# Changing a minibinder against a DUF6362 protein, side chain by side chain

The target was a DUF6362 domain-containing protein from Pseudomonadota: MTDWTPAMVEERLAVAALVLKRMPEPRRQGYFSTWPEIVHSFGDKVGQEPKPMRVLPSPQDISRMEETLTWTACLEPLDGKIVWMKAHGERWKEICWAVGLRRSAAHQHWQYGLSVIALTLNRRSFNRSLSKRKVIALATGA

The starting design was a 69-residue minibinder: MKKEILTIEQKNGLYYLIDGYRNEADDDGEFYERFSKLKRRVIRGEYLSYEEIFNEAINLHEEFIEKLR

The two are predicted to dock like this:
């Protein structure tokens, strides 16, 4: 039994985002049916220049990424958006602009989202009326 | 020198300390990336001791603060 922490969740989401960037365009779009704005933003920035060499993800990388994509299903849409934008390397300035939050609020939503995922992976229930700070503390073993 | 096994509390403490420093440096791409690399080392266990990572975090933050002066 692995005891998931928000830190471990952050790492796995970042890896999943990198694997997803290496996927062929048609299959990548199928994964983003729930998150179209994020997908279109990342795709549009590439400018469609082919790289001299491509390294496709291994079957193991793809399988792990696909599992990781299911983790955000337990999040409210706002939290899922913030978590995925940060996993893709977006800076807080851009995230705040996209979701209409101040940096401290966006950062707290991010920590909360990672914490909810960690608690879910550990099969721990929690009181849905708890503050974000308390949920974050629960996920870190406080 | 043997690798120290850190408790979950120690790893979480280092993670959140470094994340806080990184948030302070969000507008400085060089320091943001340097803190990000240090944070990944904590997550991946790429250190010999708690003191090593703690001191690296403190020193990097002090370097960032000196840049602001």
């Amino acid at each position: 039994m692995t005891d998931w922490t928000p830190a471990m969740v952050e790492e796995r989401l970042a890896v999943a985002a990198l694997v997803l960037k290496r996927m062929p365009e048609p299959r990548r779009q199928g994964y983003f049916s729930t998150w179209p704005e994020i997908v279109h933003s990342f795709g549009d920035k590439v400018g469609q220049e082919p790289k001299p060499m491509r390294v496709l993800p291994s079957p193991q990388d793809i399988s792990r990424m696909e599992e990781t994509l299911t983790w955000t299903a337990c999040l409210e849409p706002l939290d899922g958006k913030i978590v995925w934008m940060k996993a893709h390397g977006e800076r807080w300035k851009e995230i705040c602009w996209a979701v209409g939050l101040r940096r401290s609020a966006a950062h707290q939503h991010w920590q909360y989202g990672l914490s909810v995922i960690a608690l879910t992976l550990n099969r721990r229930s929690f009181n849905r009326s708890l503050s974000k700070r308390k949920v974050i503390a629960l996920a870190t073993g406080a | 020198m043997k690798k120290e096994i850190l408790t979950i509390e120690q790893k979480n403490g280092l993670y959140y300390l470094i994340d806080g420093y990184r948030n302070e440096a969000d507008d400085d791409g060089e320091f943001y990336e340097r803190f990000s690399k240090l944070k990944r080392r904590v997550i991946r266990g790429e250190y010999l001791s708690y003191e090593e990572i703690f001191n690296e975090a403190i020193n990097l933050h002090e370097e960032f603060i000196e840049k602001l002066r």

The site on the target was mostly helical. It offered acidic Glu10 and Glu11, basic Lys86, Arg91, Lys93 and Arg103, and the rings of Trp92, His107 and Trp110. The binder faced it with its first two helices and the loop between them.

Every structure and binding outcome here was computed, not measured. Each variant was made from the best design so far, called the reference, and compared with it.

## Asn23Phe

Asn23, in the binder's first helix, only grazed the target's Trp92, Arg103 and His107. When phenylalanine was introduced, we saw tighter predicted binding, and this variant became the reference.

Phe23 packed against all three residues, and its backbone hydrogen-bonded to Arg103. A broad ring probably covered these flat side chains better than a small amide could.

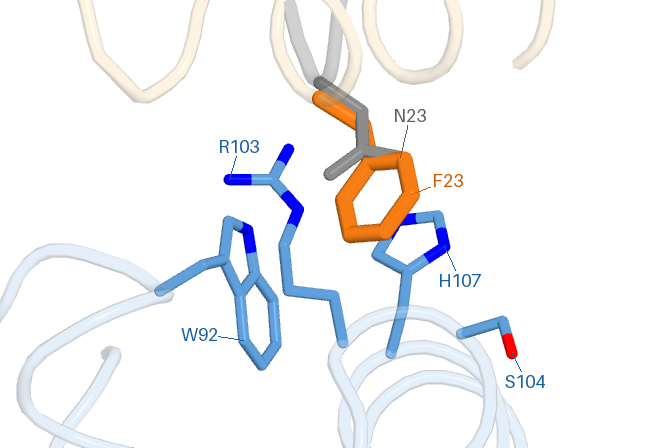
Asn23Phe beside target Trp92, Arg103, Ser104 and His107, with the old side chain gray, the new one orange and target residues blue. In every panel, a dashed line is a polar contact in that particular model; the description keeps to bonds found in a majority of the models.

## Phe23Glu and Arg40Tyr

Phe23 lay against target Trp92, Arg103 and His107, while Arg40 in the second helix brushed target Glu11. Grafting Phe23Glu and Arg40Tyr onto the reference greatly loosened its modelled grip.

No reliable pose emerged. Losing the ring was a plausible cause, though Arg40Tyr may have contributed.

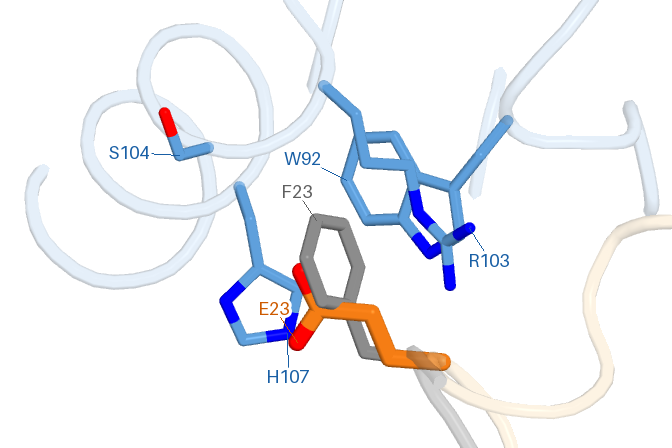
Phe23Glu with target Trp92, Arg103, Ser104 and His107.

## Ile8Met

Ile8, early in the first helix, had no lasting target contact. The model's output for Ile8Met was essentially unaltered binding. Methionine reached target Thr5, but this peripheral contact apparently added little, and the change was not kept.

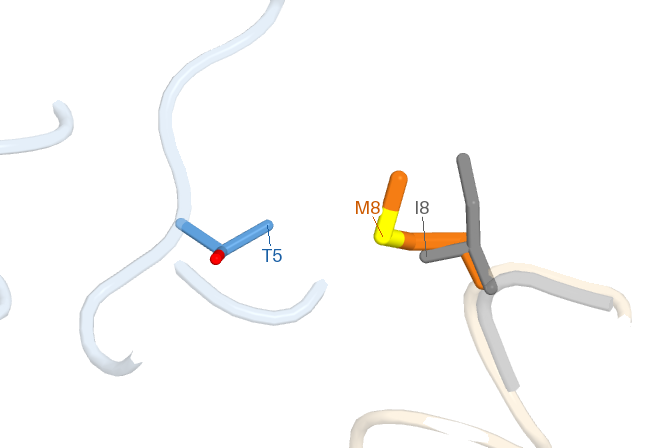
Ile8Met beside target Thr5.

## Asp26Phe

The binder's loop residue Asp26 rested against target Arg91 and Trp92, hydrogen-bonded to the backbone of Trp92 and Lys93, and formed a salt bridge with Arg103. With phenylalanine introduced, we saw far looser predicted binding.

The binder could not be placed confidently. A phenyl ring can supply neither those hydrogen bonds nor the charge, which likely explained the loss.

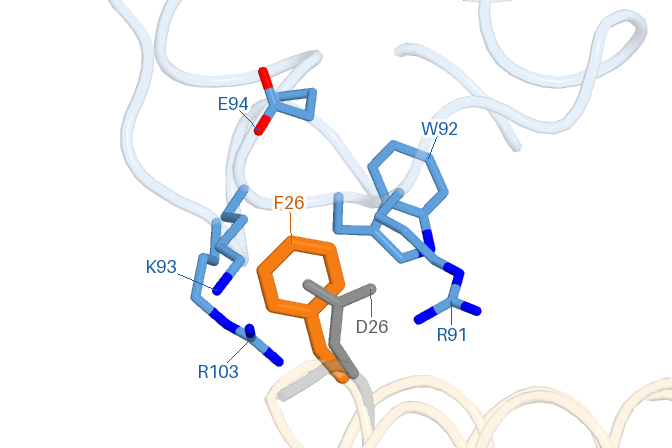
Asp26Phe laid onto the reference's pose, with target Arg91, Trp92, Lys93, Glu94 and Arg103.

## Tyr15Asn and Asp19Tyr

In the first helix, Tyr15 touched target Ala7 and Glu10, hydrogen-bonding to the latter. Asp19 hydrogen-bonded to target His107 and leaned on Trp110. Adding Tyr15Asn and Asp19Tyr to the reference sharply weakened its computed hold.

The model found no dependable arrangement. Asparagine may have been too short, or tyrosine too bulky, but the pairing left this open.

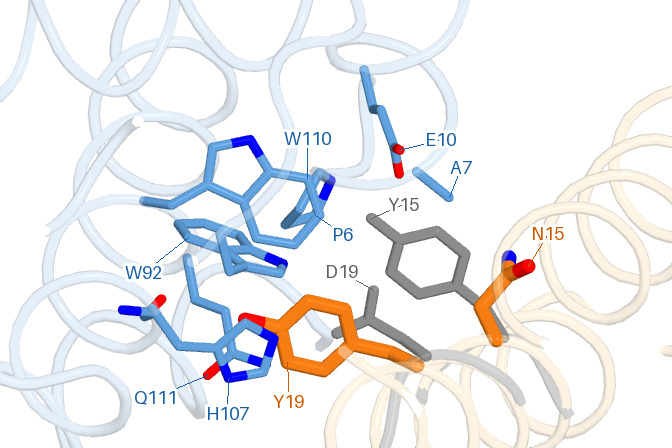
Asp19Tyr and Tyr15Asn laid onto the reference's pose, with target residues including Ala7, Glu10, His107 and Trp110.

## Ile65Val

Ile65, in the third helix, made no consistent contact with the target. For Ile65Val, the model returned about the same binding. The smaller valine also stayed out of the interface, and the reference stood.

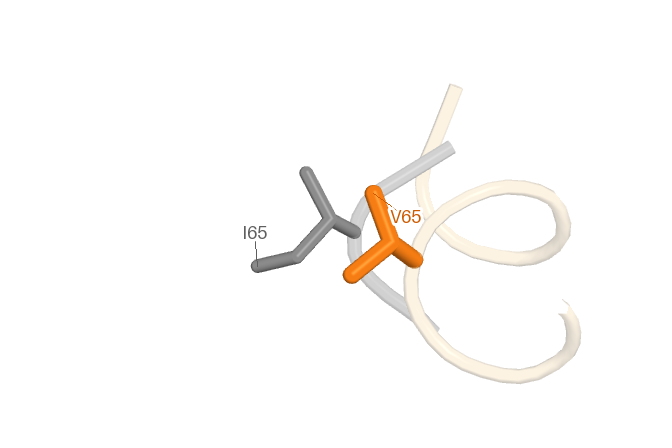
Ile65Val, with no target residue near enough to draw.

## Ile8Met and Ile65Val

Neither of these binder isoleucines engaged the target steadily. When both changes were introduced together, predicted binding held about level. Met8 skimmed target Thr5 and Thr140, while Val65 remained uninvolved. Combining two neutral changes revealed no hidden benefit, and neither was kept.

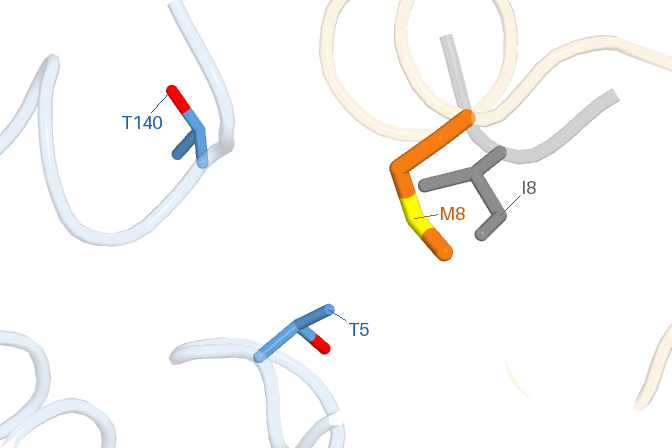
Ile8Met with target Thr5 and Thr140.

## Tyr15Ala and Phe23Gln

Tyr15 sat against target Ala7 and Glu10, and Phe23 against target Trp92, Arg103 and His107. Grafting Tyr15Ala and Phe23Gln onto the reference loosened its predicted grip severely.

There was no trustworthy pose to inspect. Removing both rings probably stripped much of the first helix's packing surface, though their shares could not be separated.

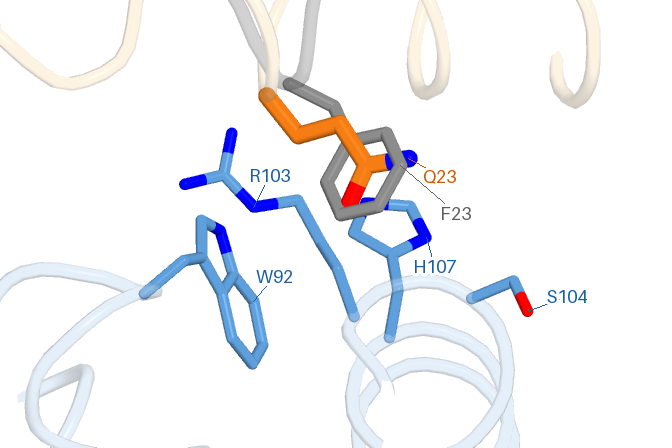
Phe23Gln with target Trp92, Arg103, Ser104 and His107.

## Gly20Asp

Gly20, in the first helix, had no regular partner on the target. The model reported largely unchanged binding for Gly20Asp. Aspartate just reached target His107, seemingly too lightly to matter, so glycine stayed.

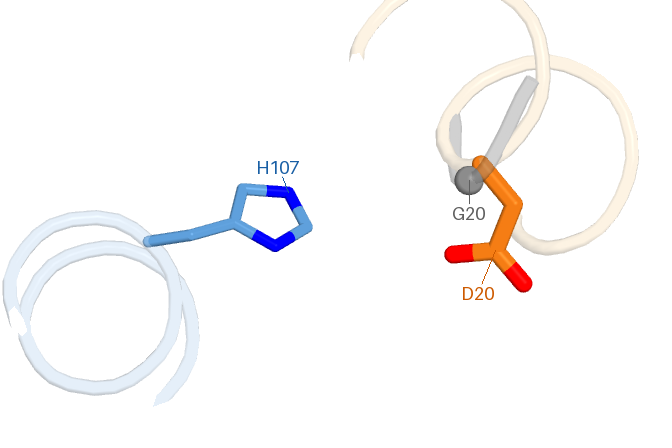
Gly20Asp beside target His107.

## Arg22Glu and Leu48Glu

Arg22, in the first helix, formed a salt bridge with target Glu10. Leu48, in a binder loop, had no steady target contact. With glutamate introduced at both positions, we saw far tighter predicted binding. This variant, still carrying Phe23, became the reference.

Glu22 formed a salt bridge with target Lys86, although it also sat near the like-charged Glu10. The binder's Asp26 gained a backbone hydrogen bond to target Arg91, and its Lys39 now lay near target Lys86. Glu22 may have balanced this cluster of charges better than arginine had. Glu48 found no lasting partner, but it could have helped through overall charge or the binder's fold, so neither change earned sole credit.

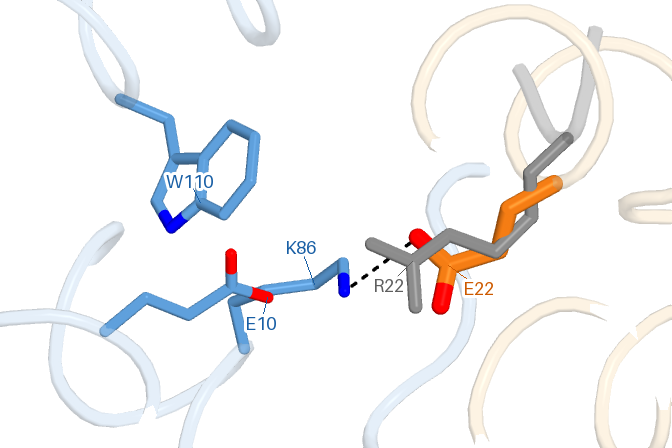
Arg22Glu with target Glu10, Lys86 and Trp110.

## Ile8Glu

Ile8 still lacked a stable target contact. Placing Ile8Glu on the new reference left its modelled grip about unchanged, and it was not carried forward. Glu8 found no partner either, and the binder's Tyr16 lost its packing against target Thr140 at little apparent cost.

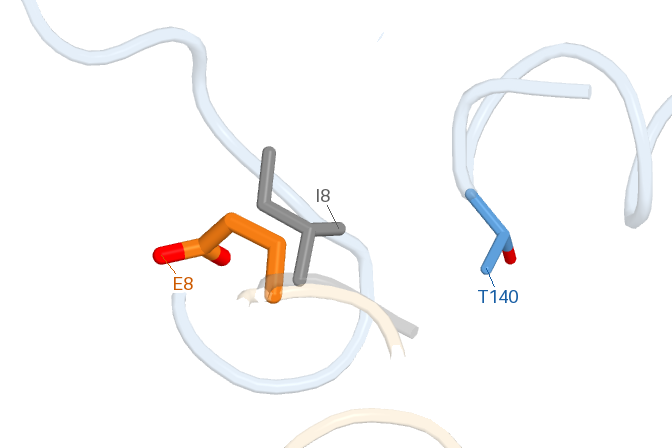
Ile8Glu with target Thr140.

## Asp19Trp and Gly29Gln

Asp19 contacted target His107 and Trp110, close to the like-charged Glu10. Gly29, in the second helix, grazed target Arg91. Model output for Asp19Trp with Gly29Gln showed badly impaired binding.

No convincing complex formed. Tryptophan may have crowded a space suited to aspartate, or replacing glycine may have disturbed the start of the second helix.

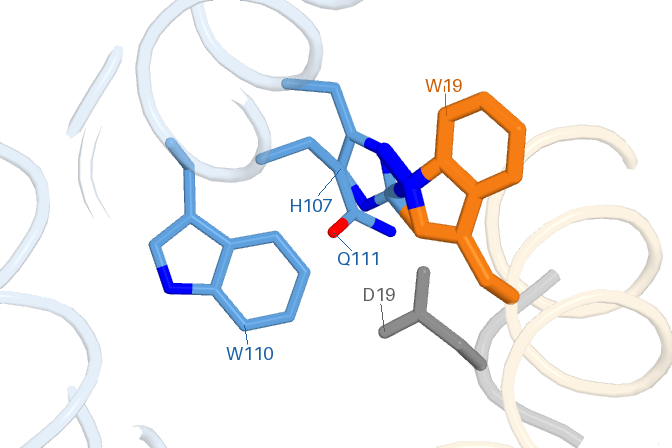
Asp19Trp with target His107, Trp110 and Gln111.

## Asp19Ser and Glu33Gln

Asp19 hydrogen-bonded to target His107 and rested on Trp110, whereas Glu33 in the second helix had no persistent target contact. When Asp19Ser and Glu33Gln were introduced, we saw much looser predicted binding.

Ser19 only brushed those target residues, and Gln33 remained outside the interface. The lost hydrogen bond and packing offered one explanation, but an indirect effect of Glu33Gln was also possible.

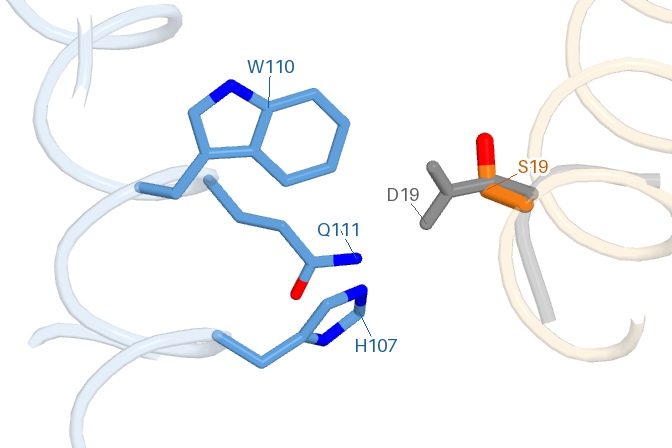
Asp19Ser with target His107, Trp110 and Gln111.

## Lys39Glu

Lys39, in the second helix, formed a salt bridge with target Glu10 while lying near target Lys86. Grafting Lys39Glu onto the reference greatly weakened its computed grip.

Glu39 now faced Glu10 with the same charge. Binder Asp19 gained a hydrogen bond to target Gln111, and binder Asp27 a salt bridge to target Arg103, but these did not compensate. With the binder's Asp19 and Glu22 already near Glu10, lysine probably supplied a needed positive charge.

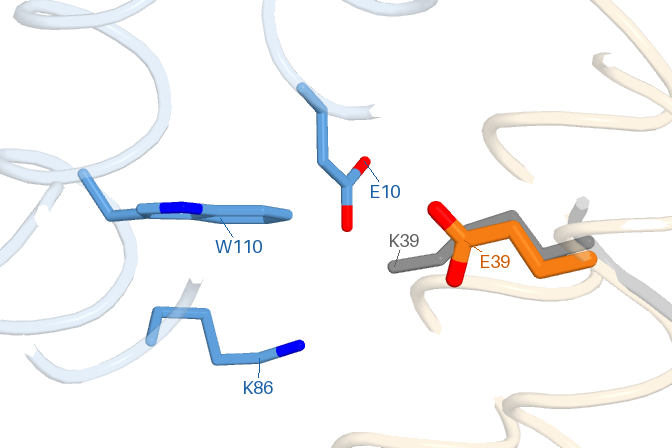
Lys39Glu with target Glu10, Lys86 and Trp110.

## Asp26Gln and Ile43Asn

Asp26 engaged the target from Arg91 to Lys93 and paired with Arg103. Ile43, in the second helix, lay against target Ala7 and Glu11. The model's verdict on Asp26Gln with Ile43Asn was impaired binding.

Gln26 packed against target Trp92 and Arg103 and hydrogen-bonded to the latter, but the salt bridge and backbone bonds were gone. Asn43 retained only target Ala7. Elsewhere, Phe23 lost its backbone bond to target Arg103, while binder Asp19, Phe23 and Asp27 picked up target Gln111, Ser104 and Arg103, respectively. Weaker loop anchoring, reduced packing or both could have been responsible.

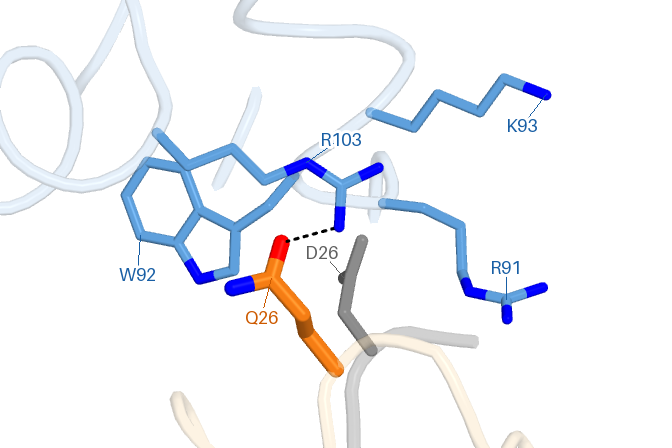
Asp26Gln with target Arg91, Trp92, Lys93 and Arg103.

## Tyr15Val and Glu22Ser

Tyr15 touched target Ala7 and hydrogen-bonded to Glu10, while Glu22 paired with target Lys86. Once Tyr15Val and Glu22Ser were introduced, predicted binding was far looser.

The binder's placement became uncertain. Valine lacks tyrosine's hydroxyl and serine lacks glutamate's charge, so either loss may have mattered.

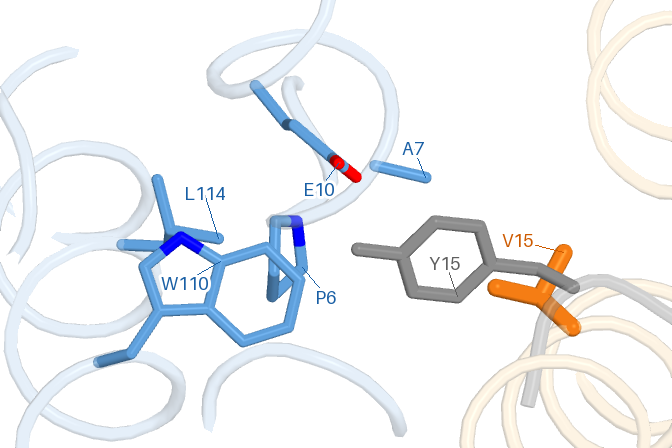
Tyr15Val with target Pro6, Ala7, Glu10, Trp110 and Leu114.

## Glu33Ile

The binder's Glu33 made no sustained target contact. Adding Glu33Ile to the reference drastically loosened its modelled grip and left no reliable pose.

The contacts did not explain this. The result also cautioned against blaming Asp19Ser alone in the variant that included Glu33Gln.

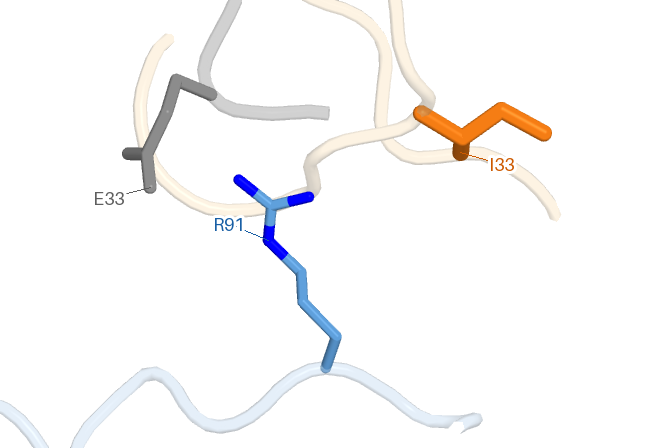
Glu33Ile laid onto the reference's pose, with target Arg91.

## The final design

The best design carried Asn23Phe, Arg22Glu and Leu48Glu. It was predicted to bind far better than the start, with a confidently modelled interface.

Its sequence was: MKKEILTIEQKNGLYYLIDGYEFEADDDGEFYERFSKLKRRVIRGEYESYEEIFNEAINLHEEFIEKLR

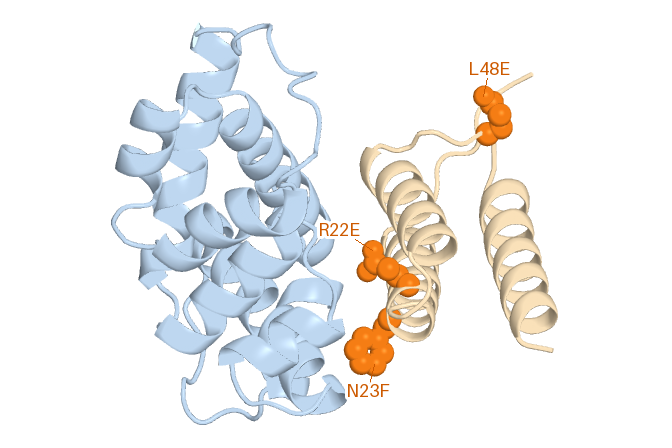
The final complex, with the target pale blue, the binder pale orange and the side chains that differ from the start as orange spheres.

## What this target wants from a binder

The predictions favored an aromatic ring at binder position 23, against target Trp92, Arg103 and His107, and an aspartate at 26 to bond with the target's backbone and Arg103. They also favored matched charges: lysine at 39 for target Glu10, and glutamate at 22 for target Lys86, although the latter's gain came together with Leu48Glu.

Binder Tyr15, Asp19 and Ile43 looked worth keeping as a hydrogen-bonding ring, a short acid and a hydrophobic contact, though none was changed alone. Binder Asn12, Tyr16, Tyr32 and Arg44 completed the interface but went untested.

The predictions argued against a bulky nonpolar residue at 26, an acid at 39 and isoleucine at 33, a position that mattered despite having no steady target contact. The changes tried at 8, 20 and 65 made little predicted difference.